The surface this binder covers is a mostly greasy patch on adenylyl-sulfate kinase from a bacterium, an enzyme that phosphorylates adenylyl sulfate on the route to activated sulfate. The patch is built from helices, a strand and the loops between them. Every complex described here is a computed model, and every binding outcome is a prediction drawn from those models, not a measurement.

Target, adenylyl-sulfate kinase: MIIWLIGLSGAGKSTVGRIVAERLRQNCRNLVYLDGDDLREVWGDSPGHTIEGRALNAQRISHLCHLLDSQGIHAVTAILSIFPEWQAWNRAYFSRYFEIYFDVPLETVEARDPKGIYAAARAGREKNVVGIDIPFTPPLNADLILQPPEVLEPVDAIANRILDALPSLEMAE

Starting binder, a 63-residue helical miniprotein: MRSRSSSSRDRAIFRLLRKIAEAYRRRSSRARRRRFARELARFFSPYFDRRLAARYLRALFLR

A model of the two together, with the target as the first chain:
Amino acid sequence: MIIWLIGLSGAGKSTVGRIVAERLRQNCRNLVYLDGDDLREVWGDSPGHTIEGRALNAQRISHLCHLLDSQGIHAVTAILSIFPEWQAWNRAYFSRYFEIYFDVPLETVEARDPKGIYAAARAGREKNVVGIDIPFTPPLNADLILQPPEVLEPVDAIANRILDALPSLEMAE
Amino acid sequence: MRSRSSSSRDRAIFRLLRKIAEAYRRRSSRARRRRFARELARFFSPYFDRRLAARYLRALFLR
Repeated sequence: MIIWLIGLSGAGKSTVGRIVAERLRQNCRNLVYLDGDDLREVWGDSPGHTIEGRALNAQRISHLCHLLDSQGIHAVTAILSIFPEWQAWNRAYFSRYFEIYFDVPLETVEARDPKGIYAAARAGREKNVVGIDIPFTPPLNADLILQPPEVLEPVDAIANRILDALPSLEMAE
Repeated sequence: MRSRSSSSRDRAIFRLLRKIAEAYRRRSSRARRRRFARELARFFSPYFDRRLAARYLRALFLR
């Protein structure tokens, strides 16, 4: 199963995603955590953060997850995904796909701003920031939508909500 | 054109490949393990020194 966490930068998806992956691994060793920012280190200076660069990043992550899925490896993936075509591709090509949307208001992620990217974008020092100069496109068919107040709870509580909503990773055979 | 430090990218790829190898079921036949290692090498070939990737993946999957 590929578990796909979608949300703006600063939404908490990486912190929650790591907790979810750690708890799932207690009973399921064939699982990896994938972070969009860590995977960008793998790609190097490409694809960048333009719309085109973000689309290429989404494609690379989807193709990597498909390769893992073909081997029975589960993934928890935390990415900023704004591309309905890749969300639809994931649902069509993965054996099982569970999409979680962290619906955190822009004002809230701007106030958190853990990387300083929103402040830099507002000051004109940064370009191609989703929510500022690139529109955020919410996922059309998320299996779980976390909205206020639930999405603003402590990270352990959010992780518990996700774990309770997930299908079993073990298939009846 | 030169990307960011190739050694930094190589370390990021090695960390990812190690995570994948740890998650991989070792009960698979040697033939299946070899095929998966080749598929990973092909996937990462645009980002990684090909000879280094082949040696590393062989060590992770075929030992």

On the target, V42 and W43 form one end of the patch, H63, L64, L67 and L68 run along the middle, and Q71, G72 and I73 close the far end near N30. Charged residues, among them R29, E41, D45 and R60, lie around these. The binder lays two helices across it. From helix 1, A12 and I13 meet V42, I20 meets L68, and Y24 reaches Q71 and I73. From helix 2, F36, E39, L40, F43, F44 and Y47 cover the stretch from I73 back to W43 and R60. The starting design is the first lead.

If F43->L is made, binding to the target is predicted to be poorer. F43 sits mid-helix 2, where its ring packs against the target's W43, H63 and L64. L43 keeps only L64. Binder residues L16 and F44 pick up contacts with V42 and W43, but these don't appear to make up for the loss. The likely reason is size: leucine is smaller than phenylalanine and has no aromatic face to offer W43 and H63. The starting design stays the lead.

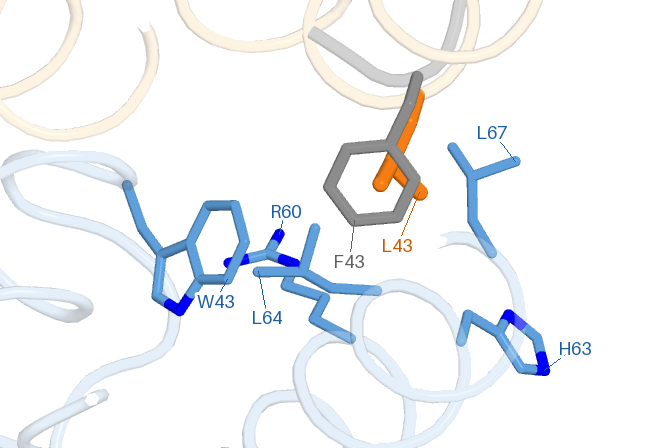
Close-up of F43->L, with the old side chain in gray, the new one in orange and target residues W43, R60, H63, L64 and L67 in blue. Here and below, any dashes link polar atoms that lie close in one sampled model; the text follows the consensus of the predictions, so the two can differ.

F43->M — predicted call: worse. This tries a longer, flexible side chain at the same place. M43 holds L64 and adds L67, yet it too gives up the target's W43 and H63, while the neighboring F44 gains W43. Methionine is greasy enough for the site but not aromatic, which probably matters beside W43 and H63. The lead is unchanged.

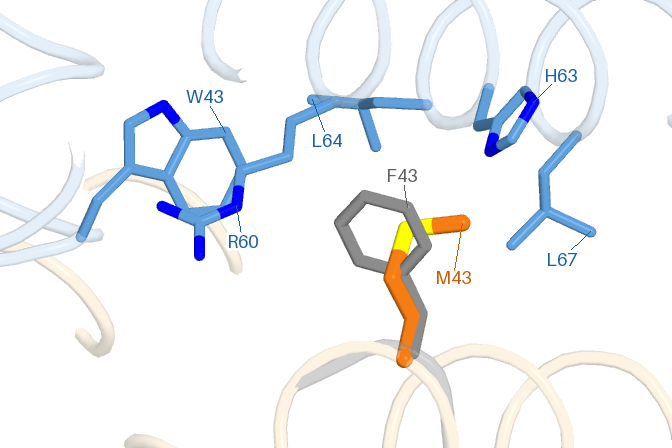
Close-up of F43->M beside target residues W43, R60, H63, L64 and L67.

F44->Y vs. the current lead: much weaker, by prediction. F44 is the next residue on helix 2 and packs on the target's V42 and L64. Y44 keeps V42 but loses L64, and the binder's E39 also lets go of L67, while L16 gains V42. Tyrosine is phenylalanine plus a polar hydroxyl, and that group is probably unwelcome between two greasy side chains. F44 stays.

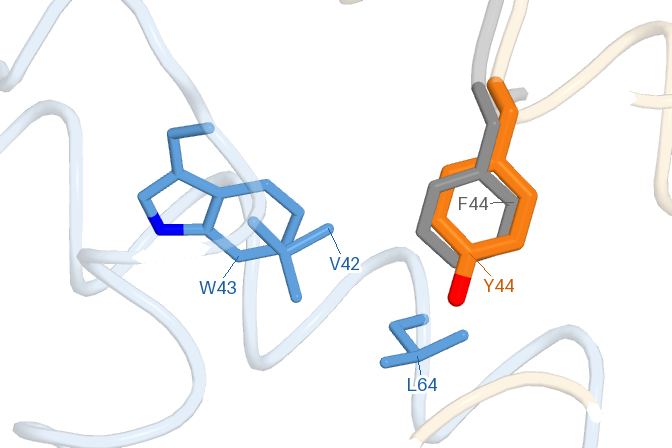
Close-up of F44->Y beside target residues V42, W43 and L64.

Under E39->Q, the interface with the target is expected to become neither stronger nor weaker. E39, on helix 2, rests against the target's L67, and Q39 does the same. The mutation removes a negative charge at nearly constant size, and since L67 is uncharged, that charge probably has little to do here. The lead keeps E39.

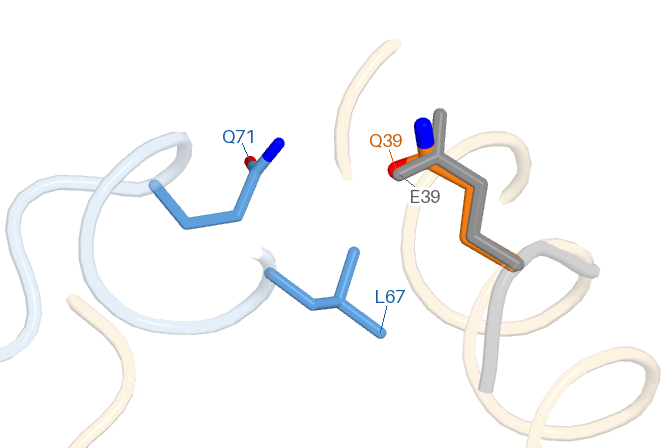
Close-up of E39->Q beside target residues L67 and Q71.

Introducing R27->I into the binder increases its predicted affinity for the target. R27 lies in the loop between helices 1 and 2 and has no steady contact with the target. I27 packs on N30 and G72, and nearby Y24 gains a hydrogen bond to Q71. One change looks unhelpful: the binder's R26 now lies close to the target's R29, like charge near like. The gain probably comes from a greasy side chain settling where a charged one found no partner. I27 is carried forward, and this design becomes the current lead.

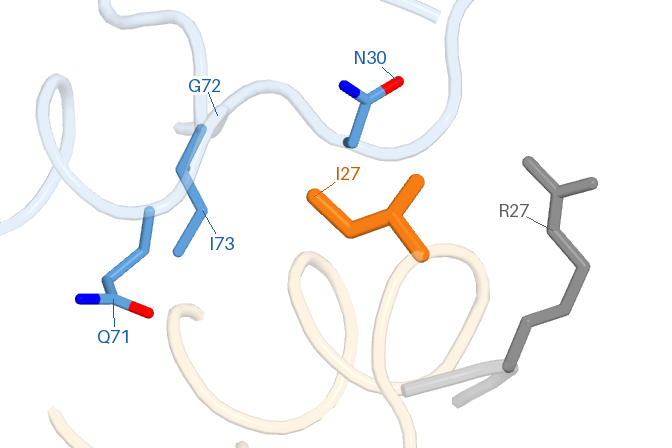
Close-up of R27->I, with the old binder laid onto the new pose, beside target residues N30, Q71, G72 and I73.

The variant carrying F36->H and Y47->F is predicted to bind far less well than the current lead. F36, near the start of helix 2, packs on the target's L67, Q71 and I73; H36 keeps Q71, with a hydrogen bond from its backbone, but loses the other two. Y47, further along the helix, packs on W43 and R60 and hydrogen-bonds to R60; F47 keeps the packing without the bond. Binder residues A23 and I27 shift onto I73, and E39 bonds to Q71. A polar ring in place of a greasy one is a plausible cause, but the pair can't be split here. Neither mutation is kept.

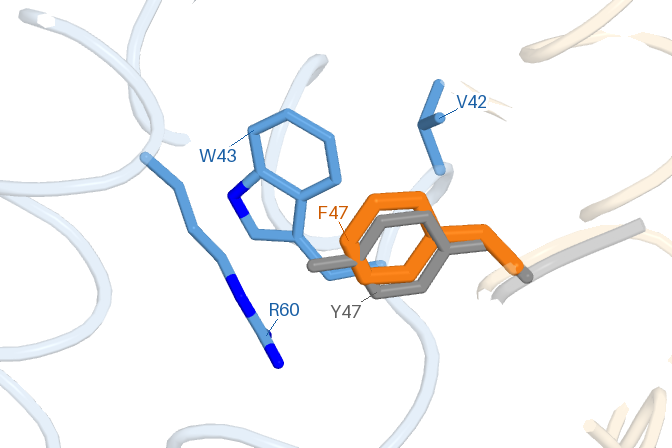
Close-up of Y47->F beside target residues V42, W43 and R60.

If R9->L and I27->F are made together, binding to the target is likely to be poorer, according to the models. R9, on helix 1, packs on V42, and L9 still does. I27 touches the target's N30 and G72, whereas F27 has no steady contact. The larger ring may simply not fit where isoleucine does, though L9 could also contribute. The lead keeps R9 and I27.

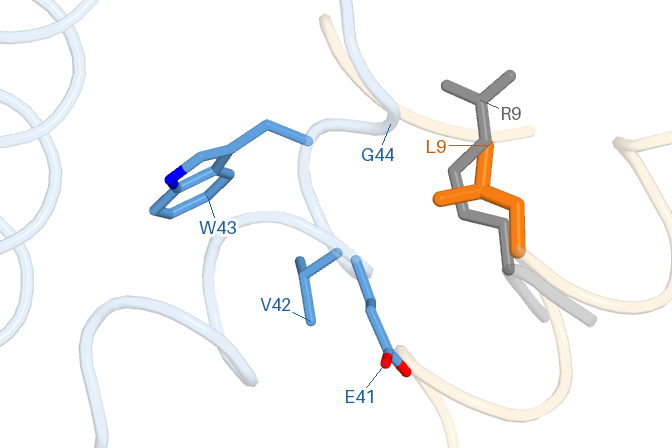
Close-up of R9->L beside target residues E41, V42, W43 and G44.

L16->M with F36->S — predicted call: much worse. On helix 1, L16 packs on V42, and M16 reaches further, to the target's L34, D38, L39 and V42. On helix 2, S36 only grazes Q71, where F36 covers L67, Q71 and I73. R9 gains a hydrogen bond to the backbone of W43 and A23 touches L31 and I73, but I20 loses L68. Serine is small and polar, so the hole it leaves is the likelier problem, though the pairing leaves M16 unjudged. Both mutations are dropped.

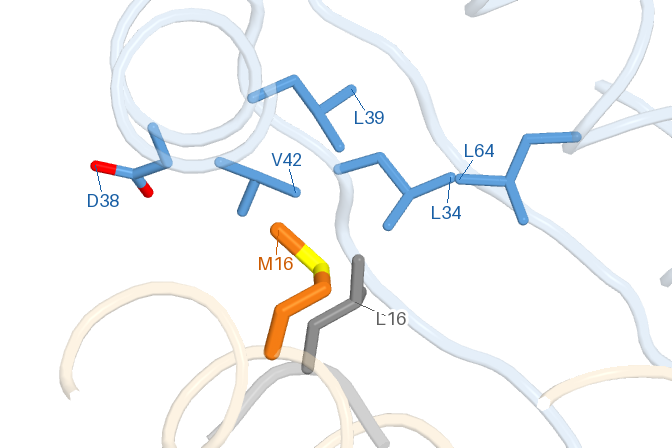
Close-up of L16->M beside target residues L34, D38, L39, V42 and L64.

R9->K plus I20->V vs. the current lead: predicted to be about equivalent. K9 moves its contact from the target's V42 to G44, and V20 still packs on L68, as I20 does. Both swaps are conservative, one keeping the positive charge and the other the greasy character, which fits the flat result. The lead stays as it is.

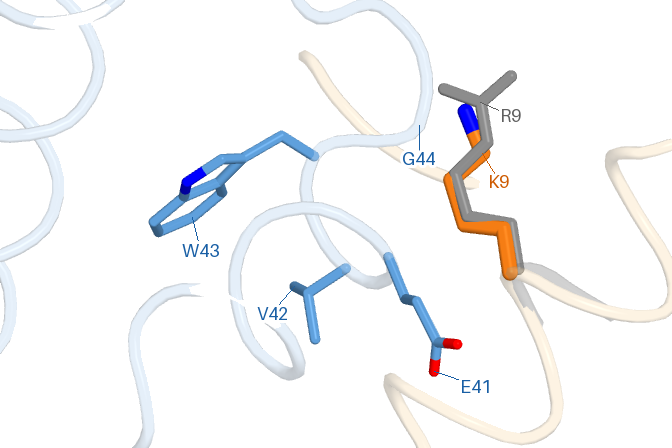
Close-up of R9->K beside target residues E41, V42, W43 and G44.

Under R9->Q and Y47->F, the interface with the target is predicted to become stronger. In place of R9's packing on V42, the Q9 side chain hydrogen-bonds to the backbone of V42 and packs on G44. F47 keeps Y47's contacts with W43 and R60 but gives up the hydrogen bond to R60. Glutamine is uncharged and can still hydrogen-bond, which may suit this spot, but the two mutations arrive together and neither can claim the gain alone. Both are carried forward with I27 as the new current lead.

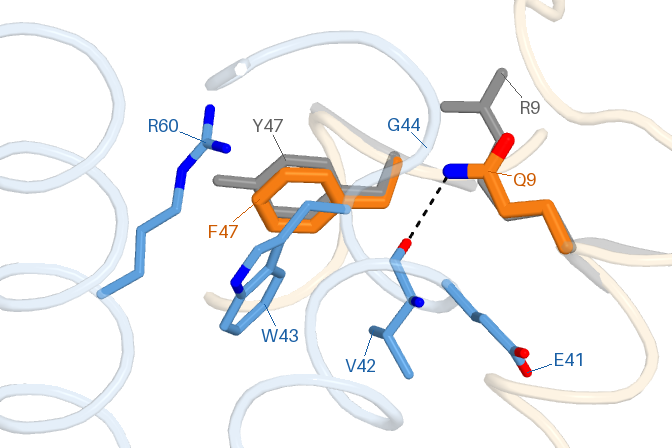
Close-up of R9->Q and Y47->F beside target residues E41, V42, W43, G44 and R60.

Introducing S8->R and L40->A into the binder greatly decreases its predicted affinity for the target. R8, at the start of helix 1, forms a salt bridge with E41, where S8 has no steady contact. L40, on helix 2, only brushes L67 in the lead, and A40 does likewise. L16 gains L39 and K19 hydrogen-bonds to the backbone of Y33, while E39 loses L67. These contacts don't explain so large a drop. The lead keeps S8 and L40.

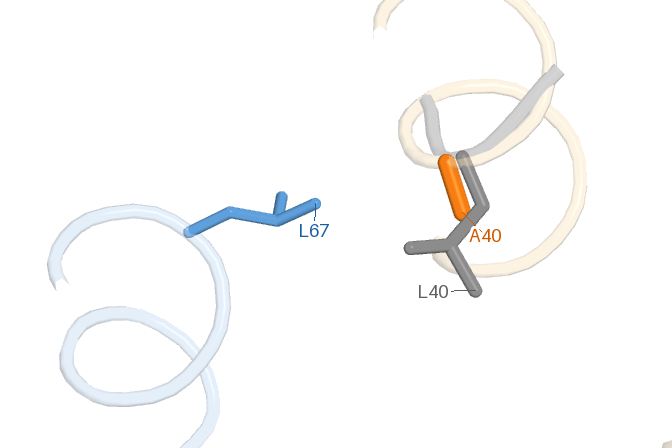
Close-up of L40->A beside target residue L67.

The variant with F36->H and R42->E is predicted to fall far short of the current lead. H36 holds the target's Q71 but not L67 or I73. R42, on helix 2, has no steady contact with the target, and neither does E42. A23 and I27 move onto I73 and E39 hydrogen-bonds to Q71, without rescuing the design. The lost greasy packing is a reasonable suspect, though the charge reversal at 42 may contribute. The lead doesn't change.

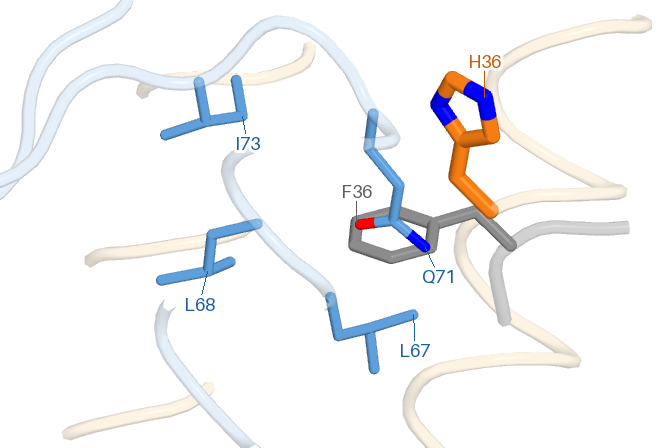
Close-up of F36->H, from the design that also carries R42->E, beside target residues L67, L68, Q71 and I73.

If F36->H is made alone, binding to the target is predicted to be much poorer. This isolates the mutation. H36 packs on Q71 and its backbone hydrogen-bonds there, but contact with the target's L67 and I73 is gone. E39 also trades its packing on L67 for a hydrogen bond to Q71. Histidine is aromatic, so a ring alone isn't enough; its polarity probably suits L67 and I73 badly. F36 stays in the lead.

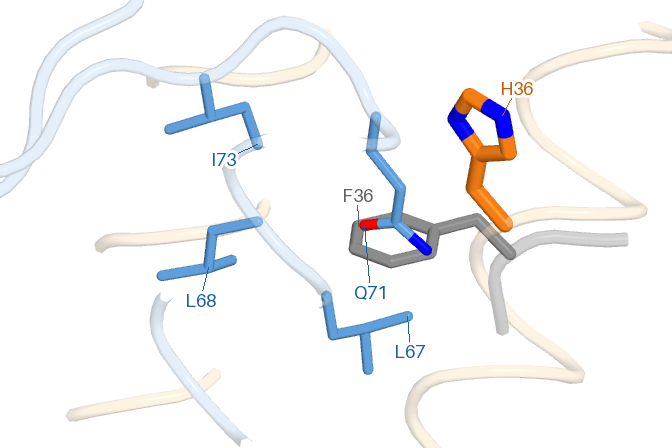
Close-up of F36->H as a single mutation beside target residues L67, L68, Q71 and I73.

L40->A with D49->N — predicted call: much worse. A40 loses even the light touch on the target's L67. D49, in the loop after helix 2, has no steady contact before or after the change. F36 lets go of I73 and E39 of L67, while L16 gains L39. Shrinking L40 may unsettle its neighbors, but no design tests it alone. The lead keeps both residues.

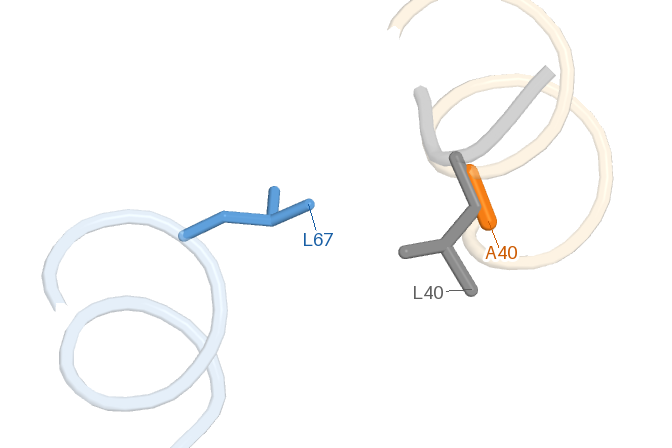
Close-up of L40->A, from the design that also carries D49->N, beside target residue L67.

F36->Q and E39->I vs. the current lead: far weaker, by prediction. Q36 merely skims Q71 and leaves L67 and I73, while I39 still packs on L67. A23 and I27 both reach I73. A greasier residue at 39 doesn't offset what goes wrong, and the polar, non-aromatic side chain at 36 is the likelier culprit. Neither mutation is adopted.

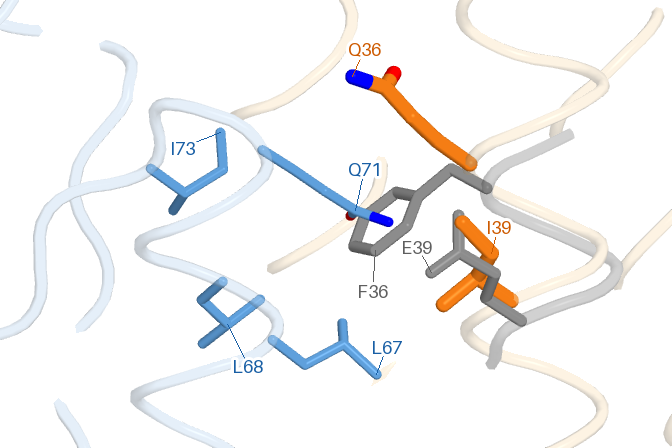
Close-up of F36->Q and E39->I beside target residues L67, L68, Q71 and I73.

Under A59->E, the interface with the target is expected to be neither stronger nor weaker. Position 59 is on helix 3, away from the target, and neither side chain makes steady contact. Q9 adds packing on V42, a change too small to register. An added charge probably matters little this far from the interface. The lead keeps A59.

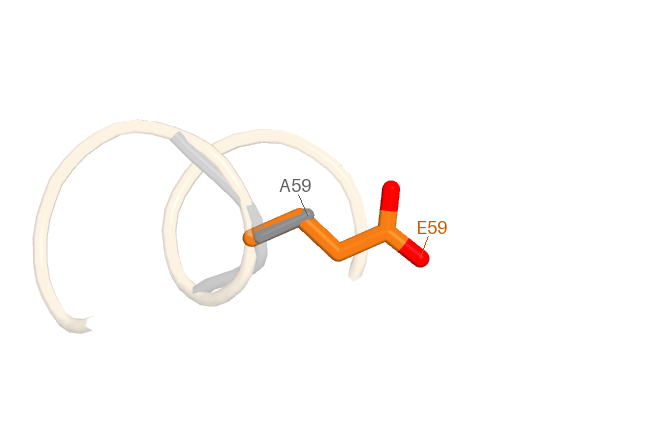
Close-up of A59->E, with no target residue close enough to be drawn.

Introducing F36->H and A54->E into the binder decreases its predicted affinity for the target. H36 again keeps Q71, through packing and a backbone hydrogen bond, and loses L67 and I73. Position 54, on helix 3, has no steady contact either way. E39 bonds to Q71 and L40 packs on L67. The drop is plain rather than large, and the contacts don't settle whether E54 softens it. The lead stands.

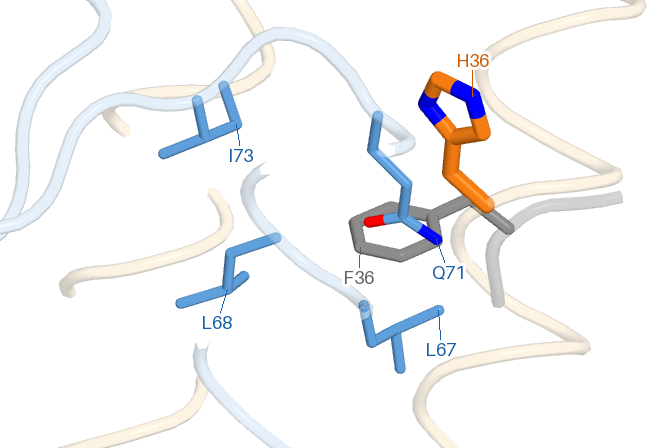
Close-up of F36->H, from the design that also carries A54->E, beside target residues L67, L68, Q71 and I73.

The F48->V variant's predicted binding to the target parallels the current lead. F48, in the loop after helix 2, has no steady target contact, and V48 has none either. E39 loses its packing on L67, apparently at little cost. Trimming a side chain that doesn't face the target plausibly changes little. F48 is retained.

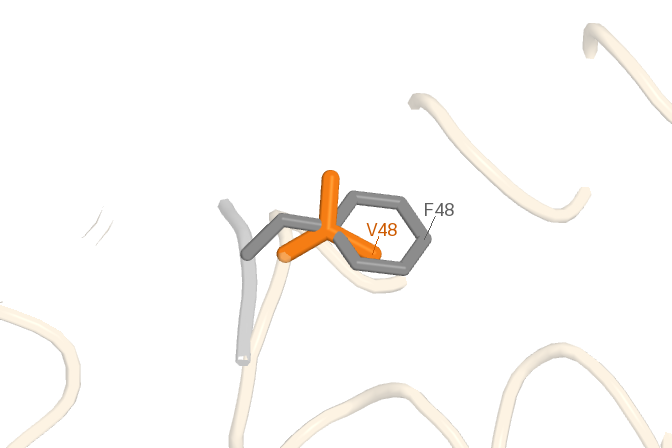
Close-up of F48->V, with no target residue close enough to be drawn.

If Y24->W is made, binding to the target is predicted to be much poorer. Y24, late in helix 1, packs on Q71 and I73 and hydrogen-bonds to Q71. W24 keeps only I73, while R26 gains N30. Tryptophan is bulkier and lacks tyrosine's hydroxyl, so the lost partnership with Q71 probably hurts. Y24 stays.

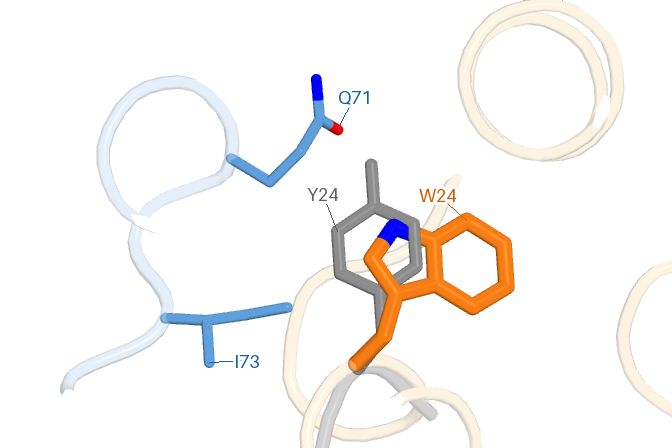
Close-up of Y24->W beside target residues Q71 and I73.

The best design overall is therefore the lead carrying R27->I, R9->Q and Y47->F, predicted to bind better than the starting design, with its interface modeled confidently.

Final binder: MRSRSSSSQDRAIFRLLRKIAEAYRRISSRARRRRFARELARFFSPFFDRRLAARYLRALFLR

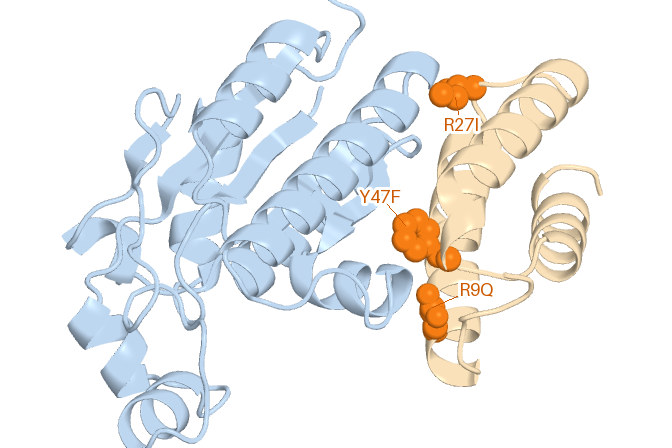
The whole final complex, with the target in pale blue, the binder in pale orange and the side chains that differ from the start as orange spheres.

What this target wants, as far as the predictions go, is a greasy, partly aromatic face from helix 2. Position 36 is the clearest case: phenylalanine covers L67, Q71 and I73, histidine alone is much worse, and every design with histidine, serine or glutamine there falls behind. Position 43 favors phenylalanine against W43 and H63, since leucine and methionine both lose ground. Position 44 favors phenylalanine over tyrosine, so keep polar groups away from V42 and L64. On helix 1, position 24 wants tyrosine, which can both pack on I73 and hydrogen-bond to Q71; tryptophan is a poor substitute.

In the loop, isoleucine at 27 is favored over arginine, and phenylalanine there is doubtful, having been tried only alongside R9->L. Glutamine at 9 and phenylalanine at 47 are worth keeping as a pair, with the credit between them unresolved. Leave L40 alone: both designs with alanine there do much worse, though each carries a second mutation. Position 39 is forgiving, at least of glutamine, and the single changes tried at 48 and 59, away from the target, make little difference. The predictions favor guarding the greasy contacts with L64, L67 and I73 first, and treating a new salt bridge or hydrogen bond at the edge as no substitute for them.